Reading a nanobody interface, one mutant at a time

The target is a bacterial 4-oxalocrotonate tautomerase domain-containing protein: MPVFQAHLPADRFTSEQKRALGAALPQALNDALGIPAEDQFVTINTHSPDELFLDPSYGDVQRTQDAVIITVLFTAERPLADKRALVQAIAENASVALGIGENDVFIALVPVPRENFSFGHGRLQLAPDVPLA

The starting binder is a nanobody: QVQLVESGGGLVQAGGSLRLSCAASGFTLDKYLVGWYRQAPGKEREFVAAIFFKFGVTYYADSVKGRFTISRDNAKNTVYLQMNSLKPEDTAVYYCAVRRRFSARLLEGADYWGQGTQVTVSS

Predicted starting complex, target first:
Amino acid sequence: MPVFQAHLPADRFTSEQKRALGAALPQALNDALGIPAEDQFVTINTHSPDELFLDPSYGDVQRTQDAVIITVLFTAERPLADKRALVQAIAENASVALGIGENDVFIALVPVPRENFSFGHGRLQLAPDVPLA
Amino acid sequence: QVQLVESGGGLVQAGGSLRLSCAASGFTLDKYLVGWYRQAPGKEREFVAAIFFKFGVTYYADSVKGRFTISRDNAKNTVYLQMNSLKPEDTAVYYCAVRRRFSARLLEGADYWGQGTQVTVSS
């Protein structure tokens, strides 16, 4: 039940590219982990130059003005091999969707316990049931 | 060798339907935006519909929304255009095309083009 948060520079990508990204990110879960891409939760956020600062060379990766951040809130307890597969799939799919190099795709994987997702109604649907009164 | 082969064109009465096919050989469509474009006599080629093959995201020109549906078949490496409620103004040569790179406007051109298939809608 992952949630994707994409942060893009303003005025560098069309609405068509943003729509493609919104599908590309859930597809990366299927590509990497075999998880169905239904139930997508994706936010795509654009930022002016005064609101997005991506280091041009941190970690010996050269980044252009097209660089983006993608944060993934995903269920905890995934082995490292799964995380490696997921970042590879996200980088590839975002690169295809936005027409950018994989060097411009910065990814943070944030593990979240299953019971920390509320799907609505102020309830934790994946937590154990509360006994009736 | 890379090929895009369109089929399914023909003559149809207004209000009728046709299904166009675009089959790719020599490459897989999975990293491409696949589009249908059309050109009527004496007019410029115009965008009709497109699908990101891998992602399933679709785009339509306003003139065909609600009447045309683009779809894909991964196993056959093929894209389809279902054209319903056809009008005489839909008469054109329909081209399948693919775009590999997305650094420009997605719907304003393509890297490879098919030969085209004629669609004629009689009134």
């Amino acid at each position: 039940m992952p949630v994707f948060q994409a942060h893009l520079p303003a005025d560098r990508f069309t609405s068509e590219q943003k729509r493609a990204l919104g599908a590309a990110l859930p597809q990366a879960l299927n590509d990497a982990l075999g998880i169905p891409a239904e139930d997508q939760f994706v936010t795509i956020n654009t930022h002016s130059p005064d609101e997005l600062f991506l280091d041009p060379s941190y970690g010996d990766v050269q980044r252009t003005q097209d660089a983006v951040i993608i944060t993934v809130l995903f269920t905890a307890e995934r082995p490292l091999a799964d995380k490696r597969a997921l970042v590879q799939a996200i980088a590839e799919n975002a690169s295809v969707a936005l027409g950018i190099g994989e060097n411009d795709v910065f990814i943070a994987l944030v593990p979240v316990p299953r019971e920390n997702f509320s799907f609505g109604h102020g309830r934790l649907q994946l937590a154990p049931d509360v006994p009736l009164a | 060798q890379v090929q895009l082969v369109e089929s399914g064109g023909g003559l149809v009465q207004a209000g009728g339907s046709l299904r166009l096919s675009c089959a790719a050989s020599g490459f897989t469509l999975d990293k491409y935006l696949v589009g249908w474009y059309r050109q009527a006599p004496g007019k410029e080629r115009e965008f009709v519909a497109a699908i990101f093959f891998k992602f399933g995201v679709t785009y339509y020109a306003d003139s065909v929304k609600g009447r045309f549906t683009i779809s894909r078949d991964n196993a056959k490496n093929t894209v389809y255009l279902q054209m319903n409620s056809l009008k005489p103004e839909d008469t054109a040569v329909y081209y399948c095309a693919v775009r590999r790179r997305f650094s420009a406007r997605l719907l304003e051109g393509a890297d490879y083009w098919g030969q085209g298939t004629q669609v004629t809608v009689s009134s």

The site comprises two helical stretches of the target, Glu16 to Asp31 and Glu92 to Leu98, plus loop residues Arg12, Phe13, Asp66 and Gly99 to Gly101. Numbering runs sequentially along each chain, not by an antibody scheme. All structures and outcomes here come from computation, with nothing measured at the bench. The starting design, our first lead, has no reliably modelled position on the target.

Mutant 1. Q: Does F102K, at a CDR3 residue with no known contacts yet, compromise recognition of the target? A: Yes, predicted recognition suffers. The mutant also lacks a settled position, so contacts offer no explanation.

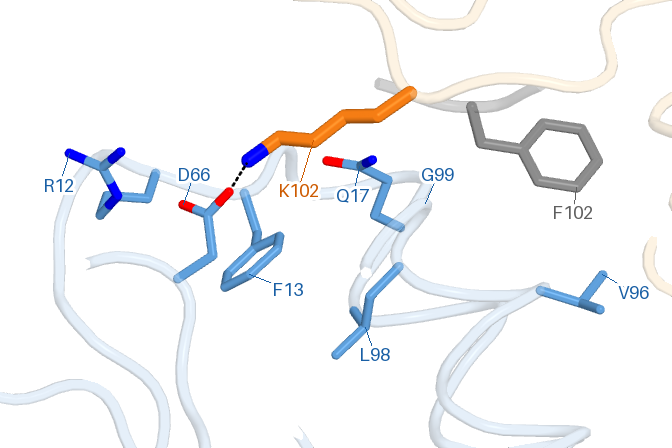
F102K near target Arg12, Phe13 and Asp66, with the old side chain gray, the new one orange and target residues blue. These views use one predicted model apiece and draw its polar contacts as dashes; the discussion ignores those that don't recur across predictions.

Mutant 2. Q: I'm worried that K54A and V57Y, at CDR2 residues with no assigned partners, might wreck binding. Should I be? A: Yes, binding is predicted to worsen. The pair removes a charge and adds a bulky ring, but without a dependable complex neither can be blamed.

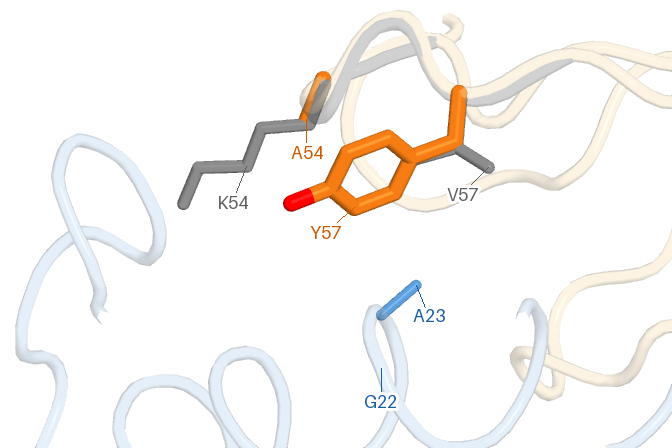
K54A and V57Y with target Gly22 and Ala23, the two designs superimposed.

Mutant 3. Q: How would binding shift with F55L, in CDR2, where the old ring's contacts are unknown? A: It is predicted to weaken. Leucine stays hydrophobic but is smaller and not flat. The placement remains too uncertain to show what that costs.

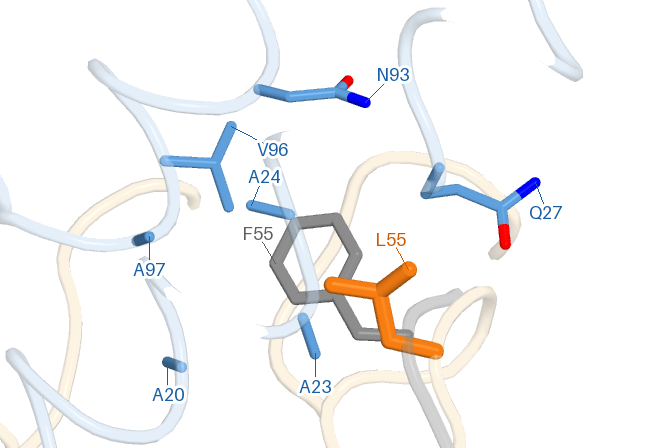
F55L beside target Ala24, Gln27, Asn93 and Val96.

Mutant 4. Q: I'd appreciate your view on R101F, at a CDR3 arginine with no established contacts: does the binder stick better? A: Yes, predicted binding improves, and this becomes the current lead. The binder now adopts a credible position, yet its Phe101 makes no consistent target contact. Trading a flexible, charged side chain for a ring may help indirectly, perhaps through loop shape.

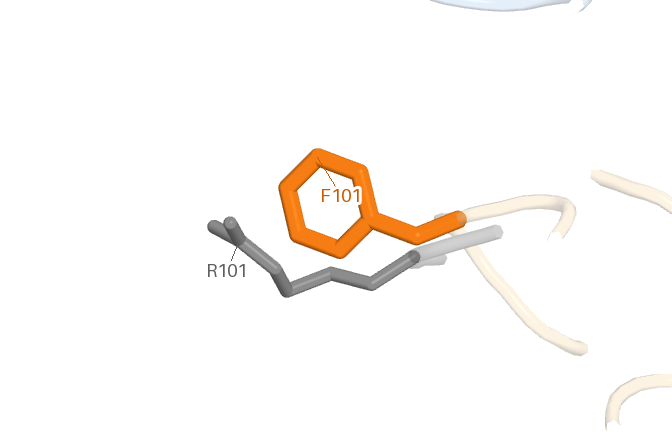
R101F, with no target residue close enough to draw.

Mutant 5. Q: Is the combination K31H, F55I, Y59N and F102Q an upgrade over the current lead? Binder Lys31, in CDR1, forms a salt bridge with target Glu92, and Phe55 rests against target Ala24, Gln27, Asn93, Val96 and Ala97. Binder Tyr59 lies on target Glu16 and Arg19, hydrogen bonding to the Glu16 backbone, while Phe102 covers target Glu16, Gln17, Ala20 and Ala97. A: No, it is a large predicted downgrade, with no reliable placement. Losing three rings and a charge pair together probably strips too much from the interface.

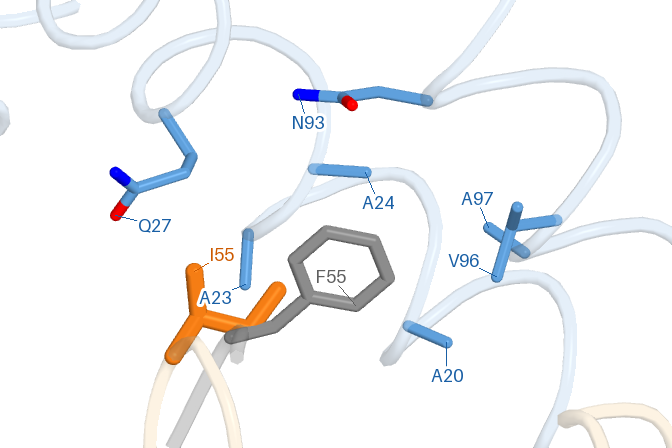
F55I among target Ala24, Gln27, Asn93 and Val96, the two designs superimposed.

Mutant 6. Q: Before I order F55W, which enlarges the ring lying between the target's two helices, does it hurt binding? A: Yes, predicted binding suffers badly, and the complex becomes uncertain. Tryptophan is aromatic too, so the likely problem is fit in a space that suits phenylalanine.

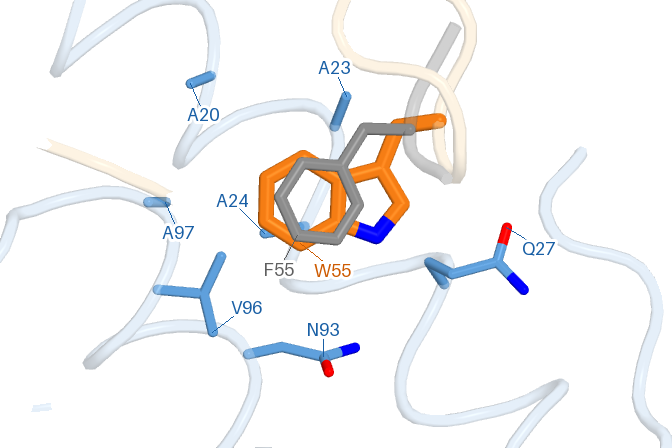
F55W among target Ala24, Gln27, Val96 and Ala97, the two designs superimposed.

Mutant 7. Q: Do F102K and R105G compromise recognition? Binder Phe102 covers target Glu16, Gln17, Ala20 and Ala97, while Arg105 has no regular partner. A: No, predicted recognition improves, and both replacements enter the current lead. Binder Lys102 grazes target Leu98 and Gly99, Gly105 brushes target Thr14, and Phe101 now settles against target Gln17 and Ala97. CDR3 seems to rearrange, perhaps aided by glycine's flexibility. F102K alone did worse in the starting design, so its value may depend on its neighbours.

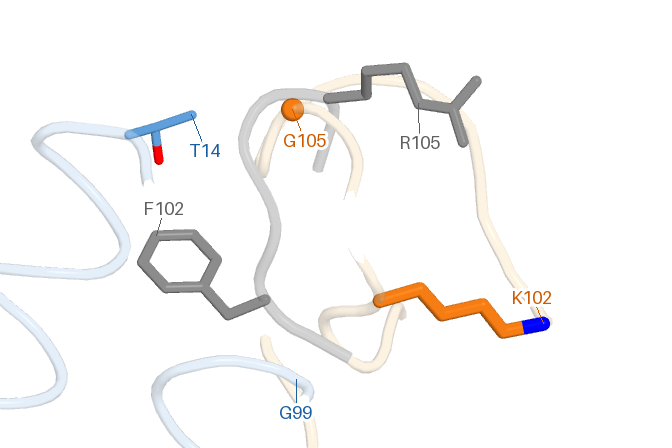
F102K and R105G with target Thr14 and Gly99, the two designs superimposed.

Mutant 8. Q: Should I worry about F55T, Y59F, S103T and L106I? Binder Phe55 spans both target helices, Tyr59 contacts target Glu16 and Arg19, and Ser103 and Leu106 in CDR3 have no lasting contacts. A: Yes, binding is predicted to worsen sharply, with no clear docking position. Small, polar threonine is a plausible culprit at 55, although Y59F also removes a hydroxyl and the effects cannot be separated.

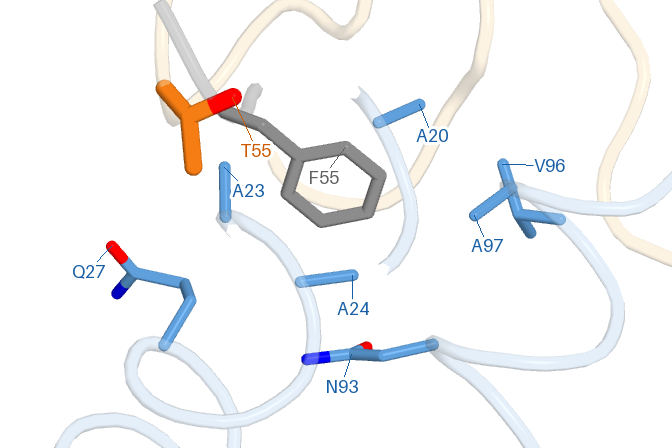
F55T beside target Ala24, Gln27, Asn93 and Val96.

Mutant 9. Q: How would binding shift with F55Q and T58M? Binder Phe55 still bridges the helices, and the Thr58 backbone hydrogen bonds to target Arg19. A: It is expected to weaken greatly, and the model no longer places the binder convincingly. Methionine could keep a backbone bond, so suspicion falls more on polar glutamine facing the target's alanines and valine.

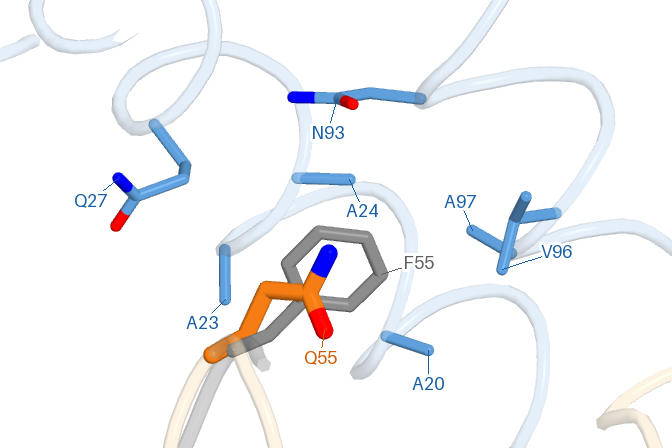
F55Q near target Ala23, Ala24, Val96 and Ala97, the two designs superimposed.

Mutant 10. Q: Binder Phe101 leans on target Gln17 and Ala97. In your view, does F101K make the binder stick better? A: No, predicted binding is much worse, and the placement becomes unreliable. Together with the earlier gain from removing arginine, this suggests that position 101 prefers a hydrophobic ring to a positive charge.

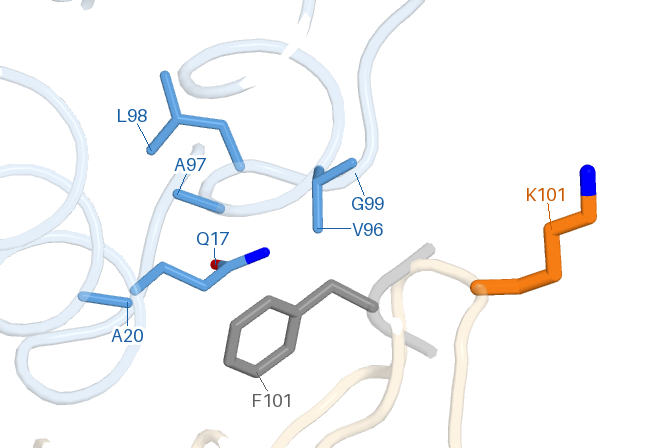
F101K near target Gln17, Ala97 and Gly99, the two designs superimposed.

Mutant 11. Q: Are F52I, V57I, S103G and L107R an upgrade? In CDR2, Phe52 touches target Ala20, Val96 and Ala97, and Val57 touches target Arg19. Binder Ser103 and Leu107 have no steady partners. A: No, they are a steep predicted downgrade, leaving no trustworthy complex. Loss of the ring at 52 may matter, but so may the added flexibility or charge in CDR3.

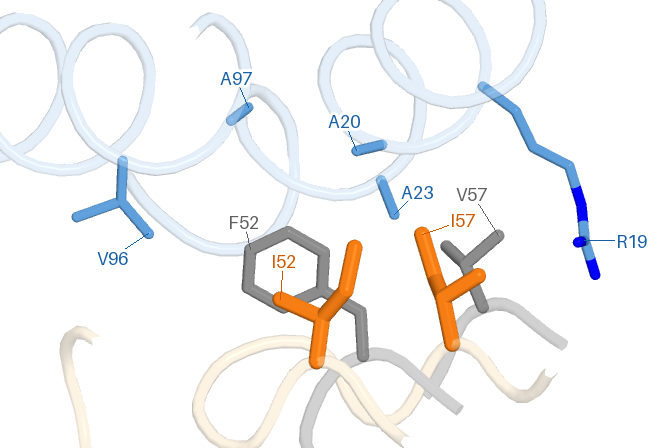
F52I and V57I with target Arg19, Ala20, Val96 and Ala97.

Mutant 12. Q: Before I order D30N, V57I, Y59V and S103A, do they hurt binding? Binder Asp30 and Ser103 have no regular contacts, Val57 meets target Arg19, and Tyr59 lies on target Glu16 and Arg19, bonding to the Glu16 backbone. A: No, they are predicted to help, and all four join the current lead. Binder Ile57 reaches target Arg19, Ala20 and Ala23, Val59 keeps only Glu16, Asn30 skims target Val96, and Ala103 stays free. The binder shifts: its Phe52 trades target Val96 and Ala97 for Glu16 and Gln17, Phe55 leaves target Gln27, and Arg100 gains a hydrogen bond to the target's Ser95 backbone. The new seating may explain the gain, which belongs to the set, since V57I also appeared in the previous mutant.

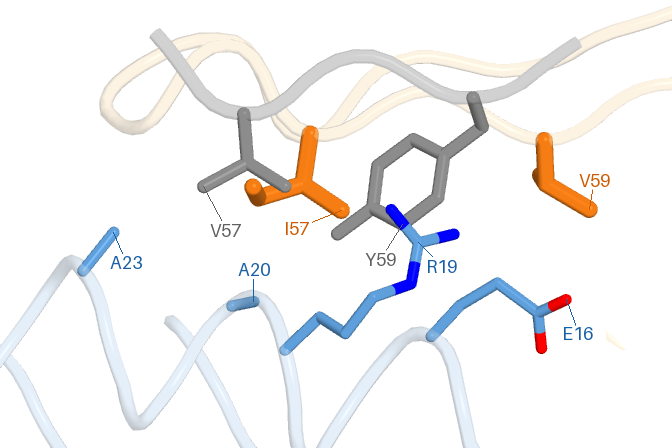
V57I and Y59V against target Glu16, Arg19, Ala20 and Ala23.

Mutant 13. Q: Binder Phe55 now nestles against target Ala23, Ala24, Asn93, Val96 and Ala97. Does F55I alone compromise recognition? A: Yes, predicted recognition is severely compromised, and the binder loses its defined position. Hydrophobicity is apparently not enough, as branched isoleucine probably cannot span the helices as the flat ring does.

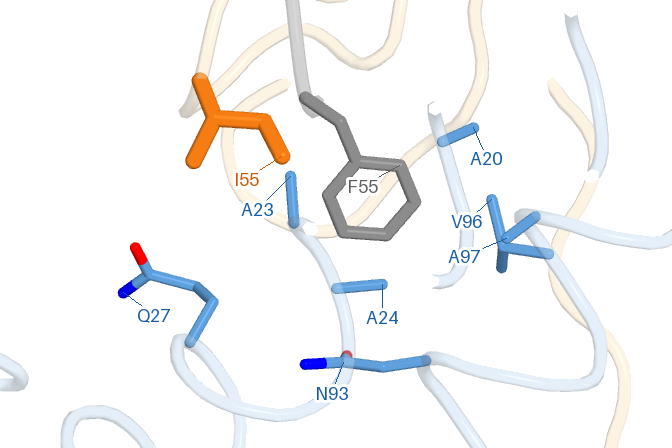
F55I beside target Ala23, Ala24, Asn93, Val96 and Ala97.

Mutant 14. Q: Could K54R, F55L, V59H and K102R wreck binding? Binder Lys54 forms a salt bridge with target Asp31 and a hydrogen bond with Asn93, Phe55 sits between the helices, and Val59 touches target Glu16. Binder Lys102 now pairs with target Asp66, rests on Phe13 and hydrogen bonds to the backbones of Gly99 and Arg12, despite the latter's like charge. A: Yes, predicted binding falls steeply, with no dependable arrangement. Arginine keeps the charge while changing the bonding geometry, but F55L was already harmful alone, so this says little about the arginines.

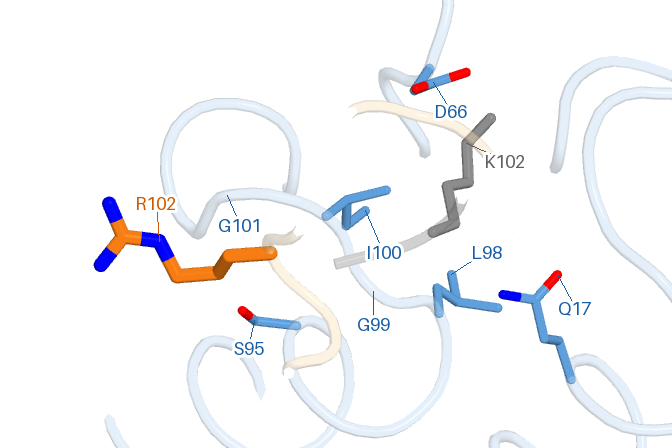
K102R near target Asp66, Gly99 and Ile100, the two designs superimposed.

Mutant 15. Q: How would binding shift with K31T, I57V, F101R and K102Q? Binder Lys31 pairs with target Glu92 and touches Val96, and Ile57 covers target Arg19, Ala20 and Ala23. Binder Phe101 lies on target Gly99 and Ile100, and Lys102 holds its network around target Asp66. A: It is predicted to weaken greatly, although the binder stays docked. Its Thr31 keeps only target Val96, Val57 loses target Ala23, Arg101 bonds to the target's Ile100 backbone, and Gln102 makes no lasting contact. Binder Phe55 also loses target Ala23, and Arg100 releases target Ser95. One new hydrogen bond probably cannot repay two salt bridges and the lost packing.

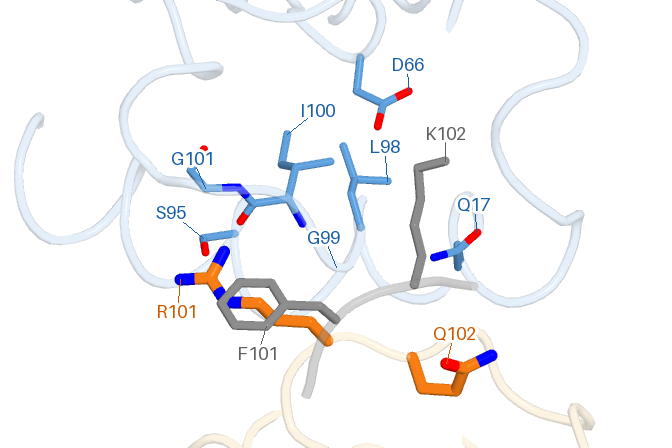
F101R and K102Q with target Asp66, Gly99 and Ile100.

Mutant 16. Q: What is your view of K54R, I57V, F101K and K102F: does the binder stick better? Its Lys54 engages target Asp31 and Asn93, Ile57 the first helix, Phe101 target Gly99 and Ile100, and Lys102 the loops around target Asp66. A: No, predicted binding is far worse, with no convincing placement. CDR3 keeps a ring and a charge but swaps their order, which probably mismatches both with their partners. The CDR2 replacements may contribute too.

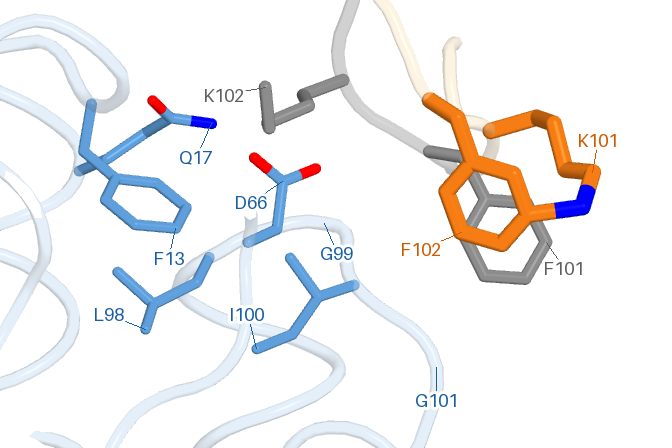
F101K and K102F near target Phe13, Asp66 and Ile100, the two designs superimposed.

Mutant 17. Q: Are A104S and A110I, at two CDR3 alanines without steady target contacts, an upgrade? A: Yes, they are a predicted upgrade and enter the current lead. Neither new side chain engages the target consistently, so contacts do not explain the gain, though an effect on loop shape is possible.

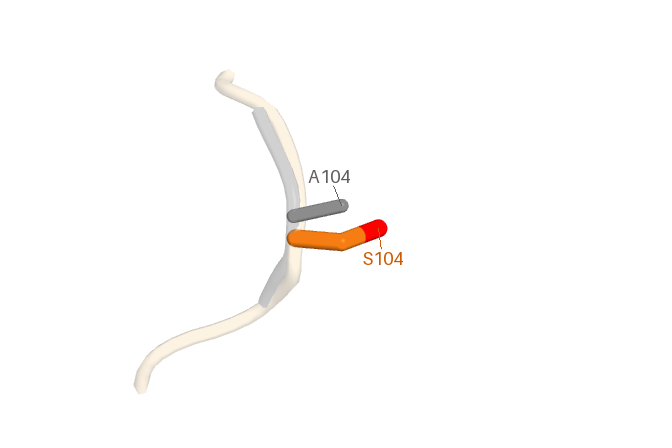
A104S, with no target residue close enough to draw.

That last mutant is the best overall, with a confidently modelled interface and far better predicted binding than the start. It carries D30N, V57I, Y59V, R101F, F102K, S103A, A104S, R105G and A110I: QVQLVESGGGLVQAGGSLRLSCAASGFTLNKYLVGWYRQAPGKEREFVAAIFFKFGITVYADSVKGRFTISRDNAKNTVYLQMNSLKPEDTAVYYCAVRRFKASGLLEGIDYWGQGTQVTVSS

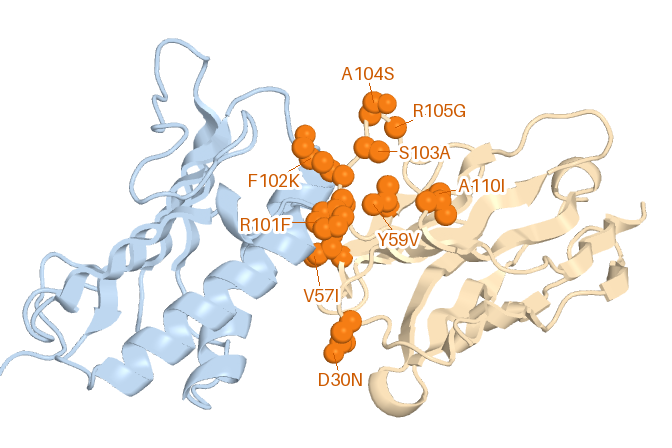
The final complex, with the target pale blue, the binder pale orange and side chains that differ from the start as orange spheres.

What does this target want? The predictions most clearly favor phenylalanine at binder position 55, against target Ala23, Ala24, Gln27, Asn93, Val96 and Ala97. Every mutant that changed it did worse, including those with leucine, isoleucine or tryptophan alone. They also favor a ring at binder position 101, beside target Gly99 and Ile100.

The remaining preferences are less certain, because they rest on combined replacements or modelled contacts. Binder Phe52, Ile57 and Val59 offer hydrophobic surface to target Glu16 through Ala20, while the Thr58 backbone bonds to target Arg19. Lysines at binder positions 31, 54 and 102 meet target Glu92, Asp31 and Asp66 respectively, and binder Arg100 hydrogen bonds to target Ser95. The predictions favor keeping these charges opposite their partners, and avoiding a positive charge at 101 or a smaller, larger or polar side chain at 55.